Client: The target is a DUF4352 domain-containing protein from Weissella cibaria.

Target sequence: MNETVKQQNGLEIKVNNVKFTQGTEYTTPKAGTQFILVNVTLKNTGNKSVSYNPYDFKLDDNGNQTDMNSYAGNDEQGNPVVSDDLQSGTLQPNATVSGTLVGEGNPENDIKLASVDYDGEINWTINLK

Starting minibinder: SVLDLVRRQRLLAAKLGFIIGNYERGEDKEMILKDIKEAMKEVNEVMKEVKEAINSGVSEEDLRVLRIVEKNLQEIFKRLAELRRKAQ

Consultant: All the structures and outcomes we discuss come from a prediction model, and real binding may differ.

Client: Take K41I+N44D. In the binder's second helix, Lys41 rests on target Tyr26, while Asn44 lies against target Thr27 and hydrogen-bonds to target Asn74. Should this design be considered a predicted downgrade from the start?

Consultant: No, an upgrade, and it becomes the reference. Ile41 stays on Tyr26. Asp44 hydrogen-bonds to the target's Thr27, Tyr71 and Asn74, including the Asn74 backbone, and fits against Tyr71 and Gly73. A carboxylate plausibly suits this cluster of hydrogen-bond donors, and isoleucine an aromatic face, but neither mutation can take the credit alone.

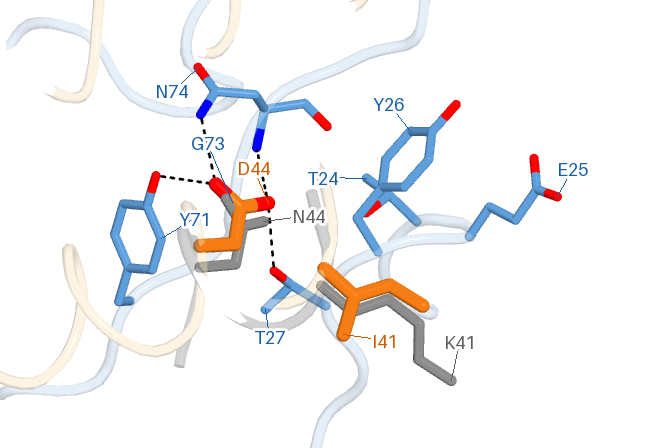
K41I+N44D near target Tyr26, Thr27, Tyr71 and Asn74, with old side chains gray, new ones orange and target residues blue. Here and below, any dashes link polar atoms that lie close in one sampled model; some don't hold up in repeat predictions, and the text doesn't count them.

Client: In the third helix, binder Gln74 hydrogen-bonds to target Asn74 and the Gly78 backbone, and touches Pro80. Is Q74R predicted to bind less well than the reference?

Consultant: No, just as well. Arg74 only grazes Asn74 and Pro80, while binder Lys51 picks up contacts with target Asn69 and Ser70. These may compensate, or the glutamine's bonds may matter little. The reference stays.

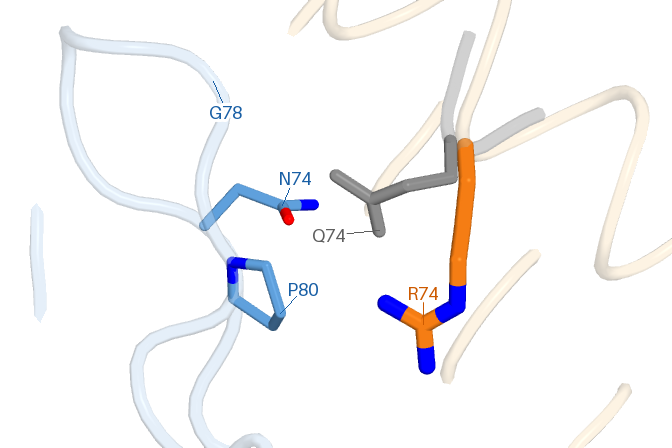
Q74R beside target Asn74, Gly78 and Pro80.

Client: Binder Met47, in the second helix, lies against target Tyr71. Weaker or stronger in the model with M47I?

Consultant: Stronger, so Ile47 joins Ile41 and Asp44 in the reference. It meets the same tyrosine, and the contacts alone don't explain the gain. Perhaps a stiffer hydrophobic side chain gives up less freedom when it settles against the ring.

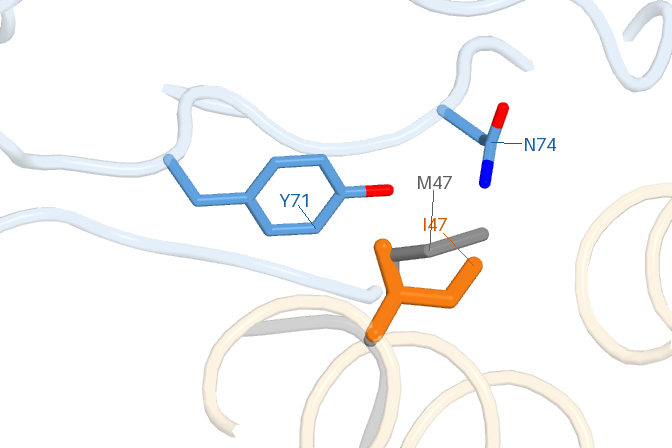
M47I with target Tyr71 and Asn74.

Client: Binder Lys78, in the third helix, touches target Gly78 and hydrogen-bonds to Asn79 and the Gln77 backbone. Would K78H count as a predicted downgrade?

Consultant: No, essentially a lateral move, and it isn't kept. His78 hardly reaches those loop residues, which suggests that the lysine's hydrogen bonds are dispensable.

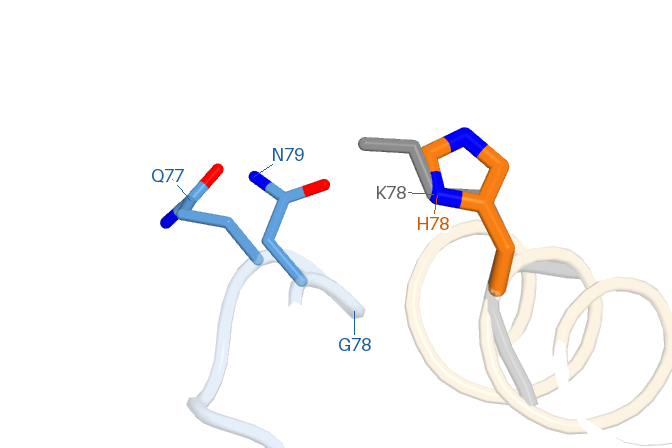
K78H next to target Gln77, Gly78 and Asn79.

Client: D44E+F77L changes both helices. Binder Asp44 bonds to target Thr27, Tyr71 and Asn74, and binder Phe77 sits against target Tyr26, Asn74 and Gly78. Is binding expected to be poorer?

Consultant: Yes, much poorer. The model cannot place the binder with confidence, so there are no new contacts to interpret. Glutamate might overreach the aspartate's partners, or leucine might fit badly where the ring was. This pair cannot separate the two.

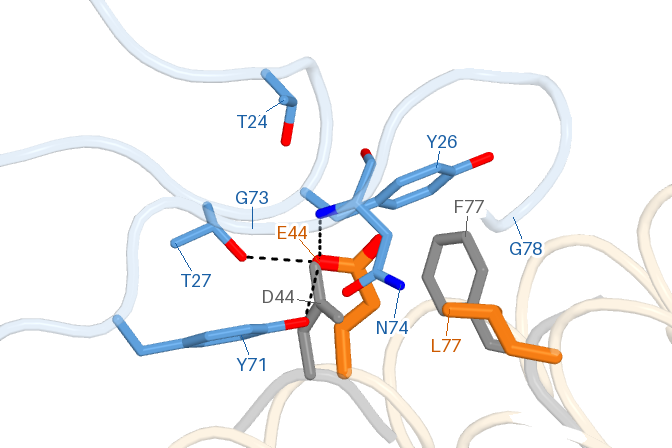
D44E+F77L amid target Tyr26, Thr27, Tyr71, Asn74 and Gly78.

Client: And F77L alone, replacing that ring against target Tyr26, Asn74 and Gly78: weaker or stronger by prediction?

Consultant: Far weaker, again without a reliable binding arrangement. Leucine is enough to cause a large loss, so the previous design says little about Glu44. Being hydrophobic evidently isn't sufficient here, and leucine's forked shape may be the trouble.

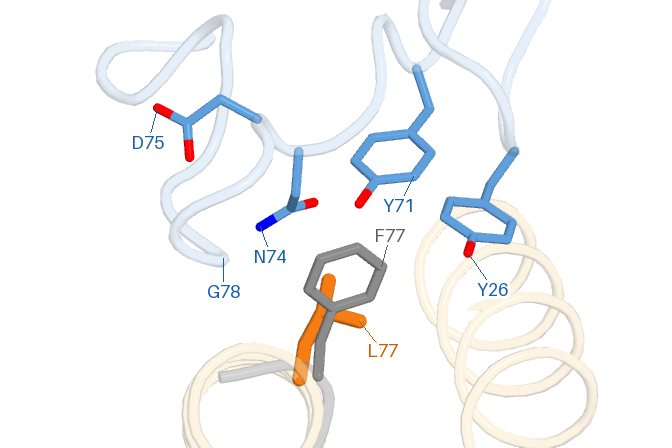
F77L near target Tyr26, Asn74 and Gly78.

Client: Binder Ala81, in the third helix, only brushes target Glu76, Gln77 and Gly78. Is A81N a downgrade in the predictions?

Consultant: Yes, a large one. Asn81 gains a hydrogen bond to the Glu76 backbone, but binder Asp44 loses contact with target Gly73 and its bond to the Asn74 backbone. Binder Asn55 also loses its bond to target Asn53. The bigger side chain probably nudges the binder out of position.

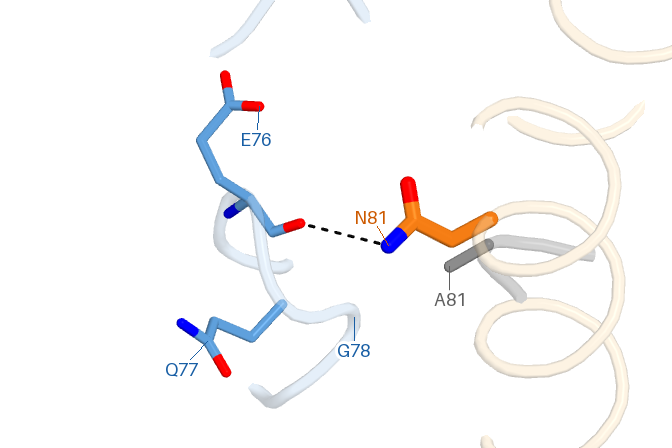
A81N facing target Glu76, Gln77 and Gly78.

Client: Binder Met40, in the second helix, leans on target Tyr26. Does the model expect M40I to bind less well?

Consultant: Yes, far less well. Ile40 still meets Tyr26, but binder Lys37 loses its salt bridge to target Glu25, and Asp44 slips from target Gly73 and the Asn74 backbone. The swap that helped at 47 hurts here, possibly because branching near the backbone shifts how the helix sits.

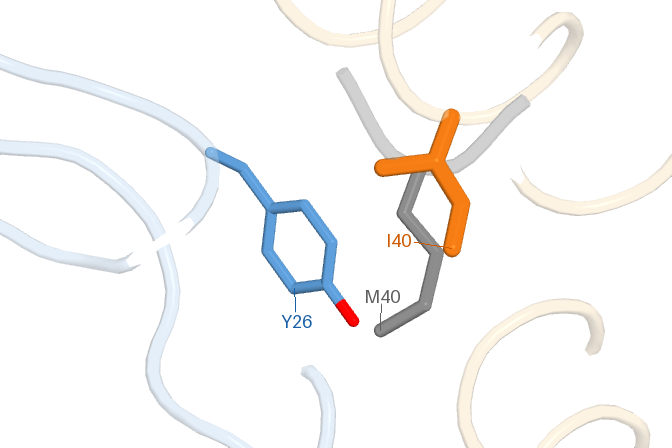
M40I against target Tyr26.

Client: M40N puts a polar residue in place of that methionine on target Tyr26. Is the predicted binding weaker or stronger?

Consultant: Much weaker. Asn40 touches the tyrosine and even hydrogen-bonds to it, so no missing contact explains the drop. Asparagine may be too short to cover the ring as methionine does.

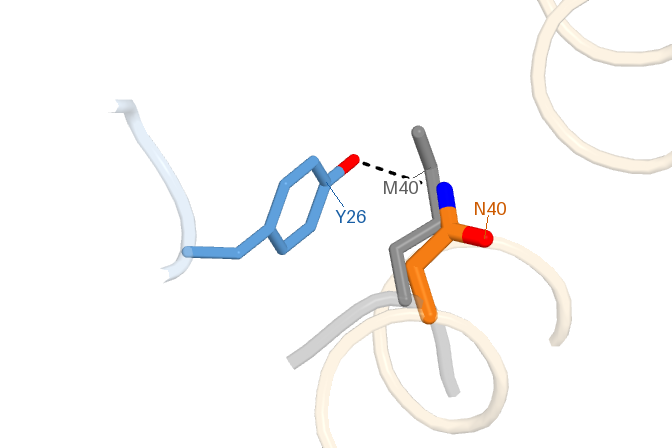
M40N beside target Tyr26.

Client: Binder Lys37, a turn earlier, forms a salt bridge with target Glu25. Should we regard K37R as a predicted step down?

Consultant: No, a step sideways, so Lys37 stays. Arg37 preserves the salt bridge and also lies against Glu25. Either positive side chain seems to satisfy this acidic residue.

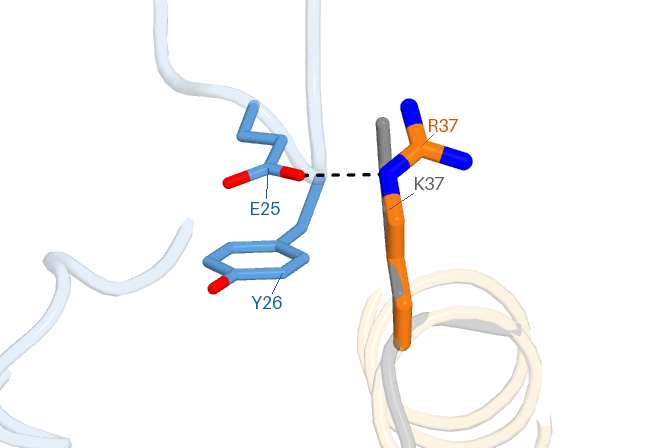
K37R with target Glu25 and Tyr26.

Client: Consider K51M+Q74T. Binder Lys51, in the second helix, rests on target Tyr71 and pairs with Asp85. Binder Gln74 bonds to target Asn74 and touches Pro80. Is this design computed to bind less well?

Consultant: Yes, by a wide margin. Met51 keeps the tyrosine contact but cannot form the salt bridge, and Thr74 scarcely reaches Asn74. A new salt bridge from binder Lys48 to target Glu104 doesn't rescue it. Since arginine was tolerated at 74 with little contact, I suspect the lost charge at 51, though threonine's poor fit to a helix could also matter.

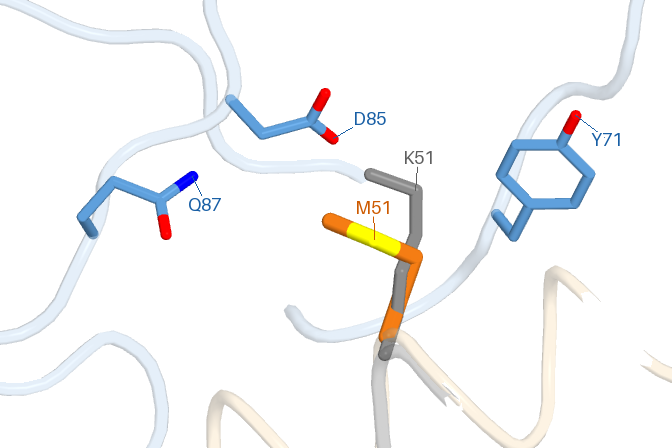
K51M near target Tyr71, Asp85 and Gln87.

Client: Binder Glu52, in the second helix, makes only glancing contact with target Tyr55. Weaker or stronger with E52V, according to the model?

Consultant: Neither, and the reference is unchanged. Val52 hydrogen-bonds to Tyr55 through its own backbone, which needs no particular side chain. This position looks peripheral.

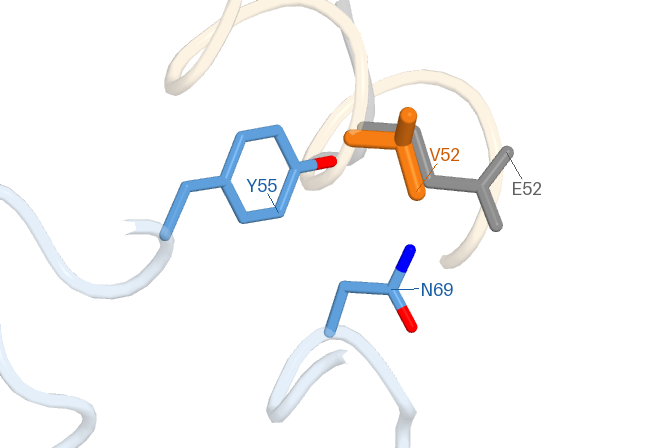
E52V by target Tyr55 and Asn69.

Client: M40F replaces the binder's methionine on target Tyr26 with an aromatic ring. Is that an expected downgrade?

Consultant: Yes, a severe one. Phe40 contacts Tyr26, but the losses seen with isoleucine recur: Lys37 parts from target Glu25, and Asp44 from target Gly73 and the Asn74 backbone. The ring is probably too bulky to let the neighboring contacts form.

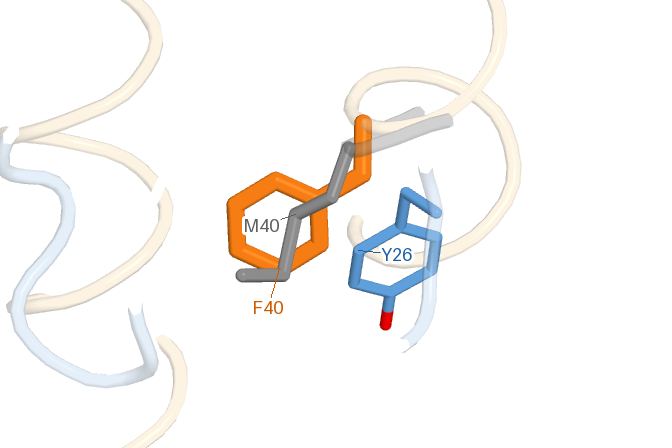
M40F against target Tyr26.

Client: In M40Q+K78F, the binder gives up Met40 on target Tyr26, and Lys78 along target Gln77, Gly78 and Asn79. Is it predicted to bind less well?

Consultant: No, about as well, and neither mutation is kept. Gln40 lies against Tyr26 and hydrogen-bonds to it, while Phe78 retains only the Gly78 contact. Glutamine resembles methionine in length and flexibility, which may be what isoleucine, asparagine and phenylalanine lack. However, I can't exclude one mutation offsetting the other.

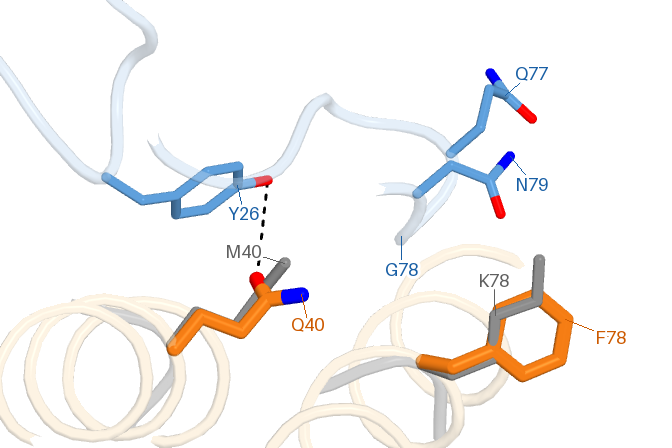
M40Q+K78F with target Tyr26, Gln77, Gly78 and Asn79.

Client: Q74N+A81E alters binder Gln74, which meets target Asn74 and Pro80, and binder Ala81, which skims the target loop from Glu76 to Gly78. Weaker or stronger, as modelled?

Consultant: Far weaker, with no trustworthy placement of the binder. Given the A81N result, crowding at 81 is a reasonable suspect, and glutamate also brings negative charge near target Glu76. The shorter side chain at 74 could contribute too.

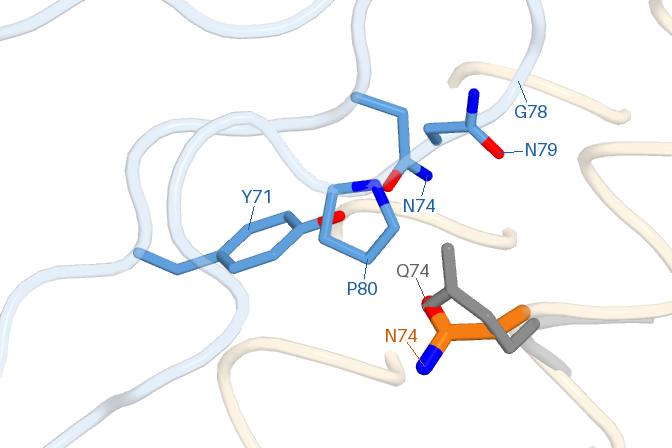
Q74N among target Tyr71, Asn74, Gly78 and Pro80.

Client: F77S removes the binder's ring from target Tyr26, Asn74 and Gly78. Do the predictions make it a downgrade?

Consultant: No, it comes out about level, so Phe77 stays. Ser77 hydrogen-bonds to Asn74 and the Gly78 backbone. Nearby bonds rearrange: binder Gln74 gains one to target Tyr71, while Asp44 loses those to the Tyr71 and Asn74 side chains. The site seems to accept either a flat ring or a small hydrogen-bonding group, and leucine is neither.

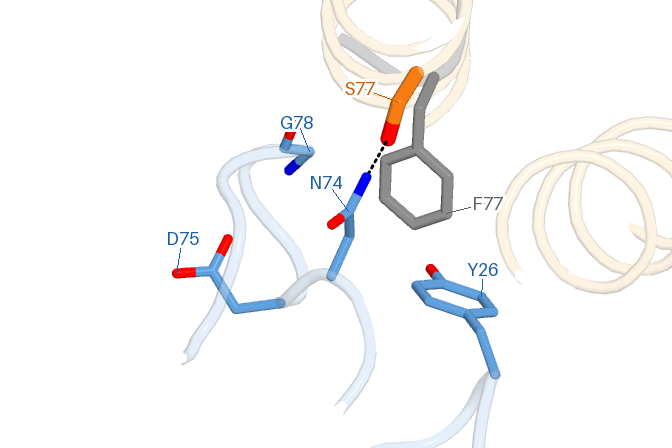
F77S near target Tyr26, Asn74 and Gly78.

Client: Binder Ile47 and Lys48 both rest on target Tyr71. Is I47M+K48M expected to bind less well than the reference?

Consultant: Yes, less well. Both methionines still touch Tyr71, and binder Asn55 gains a hydrogen bond to target Ser70. Undoing the helpful M47I may account for the decline, so the effect of Met48 remains unclear.

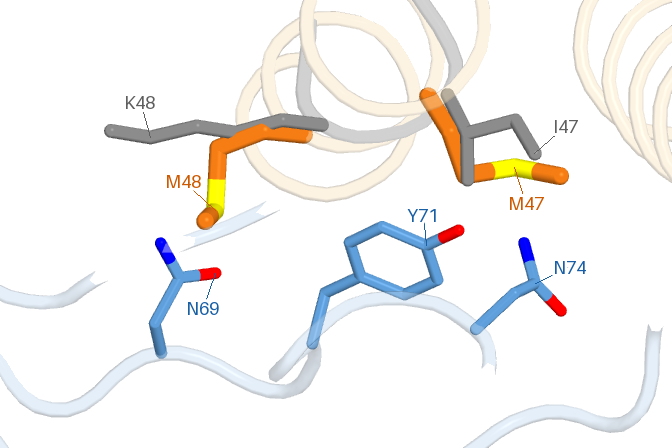
I47M+K48M beside target Asn69, Tyr71 and Asn74.

Client: K51I+E52N replaces binder Lys51, which contacts target Tyr71 and Asp85, and binder Glu52, at the edge of target Tyr55. Does the model call it weaker or stronger?

Consultant: Weaker. Ile51 stays on Tyr71 without the Asp85 salt bridge, and Asn52 only grazes target Tyr55 and Asn69. Binder Lys48 again pairs with target Glu104, to no net benefit. Both designs lacking Lys51 fare worse, which points to its charge, although each carries a second mutation.

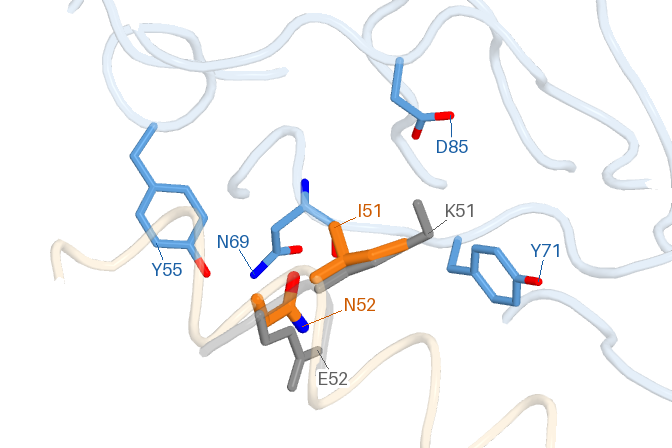
K51I+E52N with target Tyr55, Asn69, Tyr71 and Asp85.

Client: Which design is best overall?

Consultant: The one carrying K41I+N44D+M47I. It is predicted to bind far better than the start, with a confidently modelled interface.

Final sequence: SVLDLVRRQRLLAAKLGFIIGNYERGEDKEMILKDIKEAMIEVDEVIKEVKEAINSGVSEEDLRVLRIVEKNLQEIFKRLAELRRKAQ

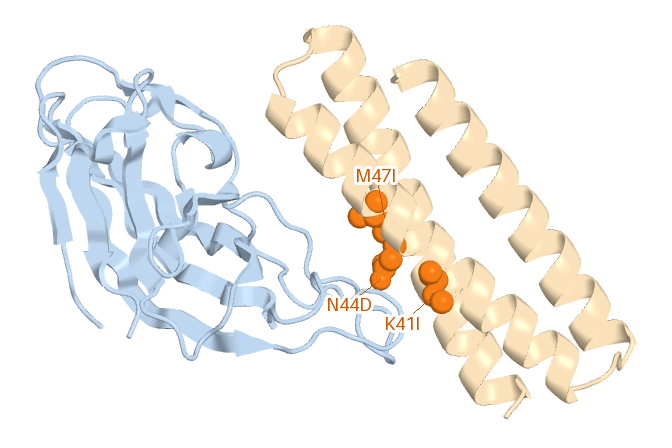
The final complex, with the target pale blue, the binder pale orange and the side chains that differ from the start as orange spheres.

Client: What does this target want from a binder?

Consultant: The predictions favor two helices that cover the target's Tyr26 and Tyr71 and hydrogen-bond to the loop around its Asn74. On the binder, they favor Asp44 at the center of that network together with Ile41 on Tyr26, and Ile47 on Tyr71. Position 40 seems to need a long, flexible side chain, methionine or possibly glutamine. Position 77 accepts phenylalanine or serine, and 81 appears best left as alanine.

Positive charges complement the target's acidic residues: lysine or arginine at 37 for Glu25, and probably Lys51 for Asp85. Binder Arg84 also meets target Glu25 and Tyr26, and binder Asn55 meets target Asn53, Pro54 and Tyr55, though neither position is varied here. Binder positions 52 and 78 look tolerant, and 74 accepts arginine.

The predictions argue against isoleucine, asparagine or phenylalanine at 40, leucine at 77, added bulk at 81 and, less certainly, a neutral residue at 51. At 40 and 81, they favor a side chain that fits over one that merely adds a hydrogen bond.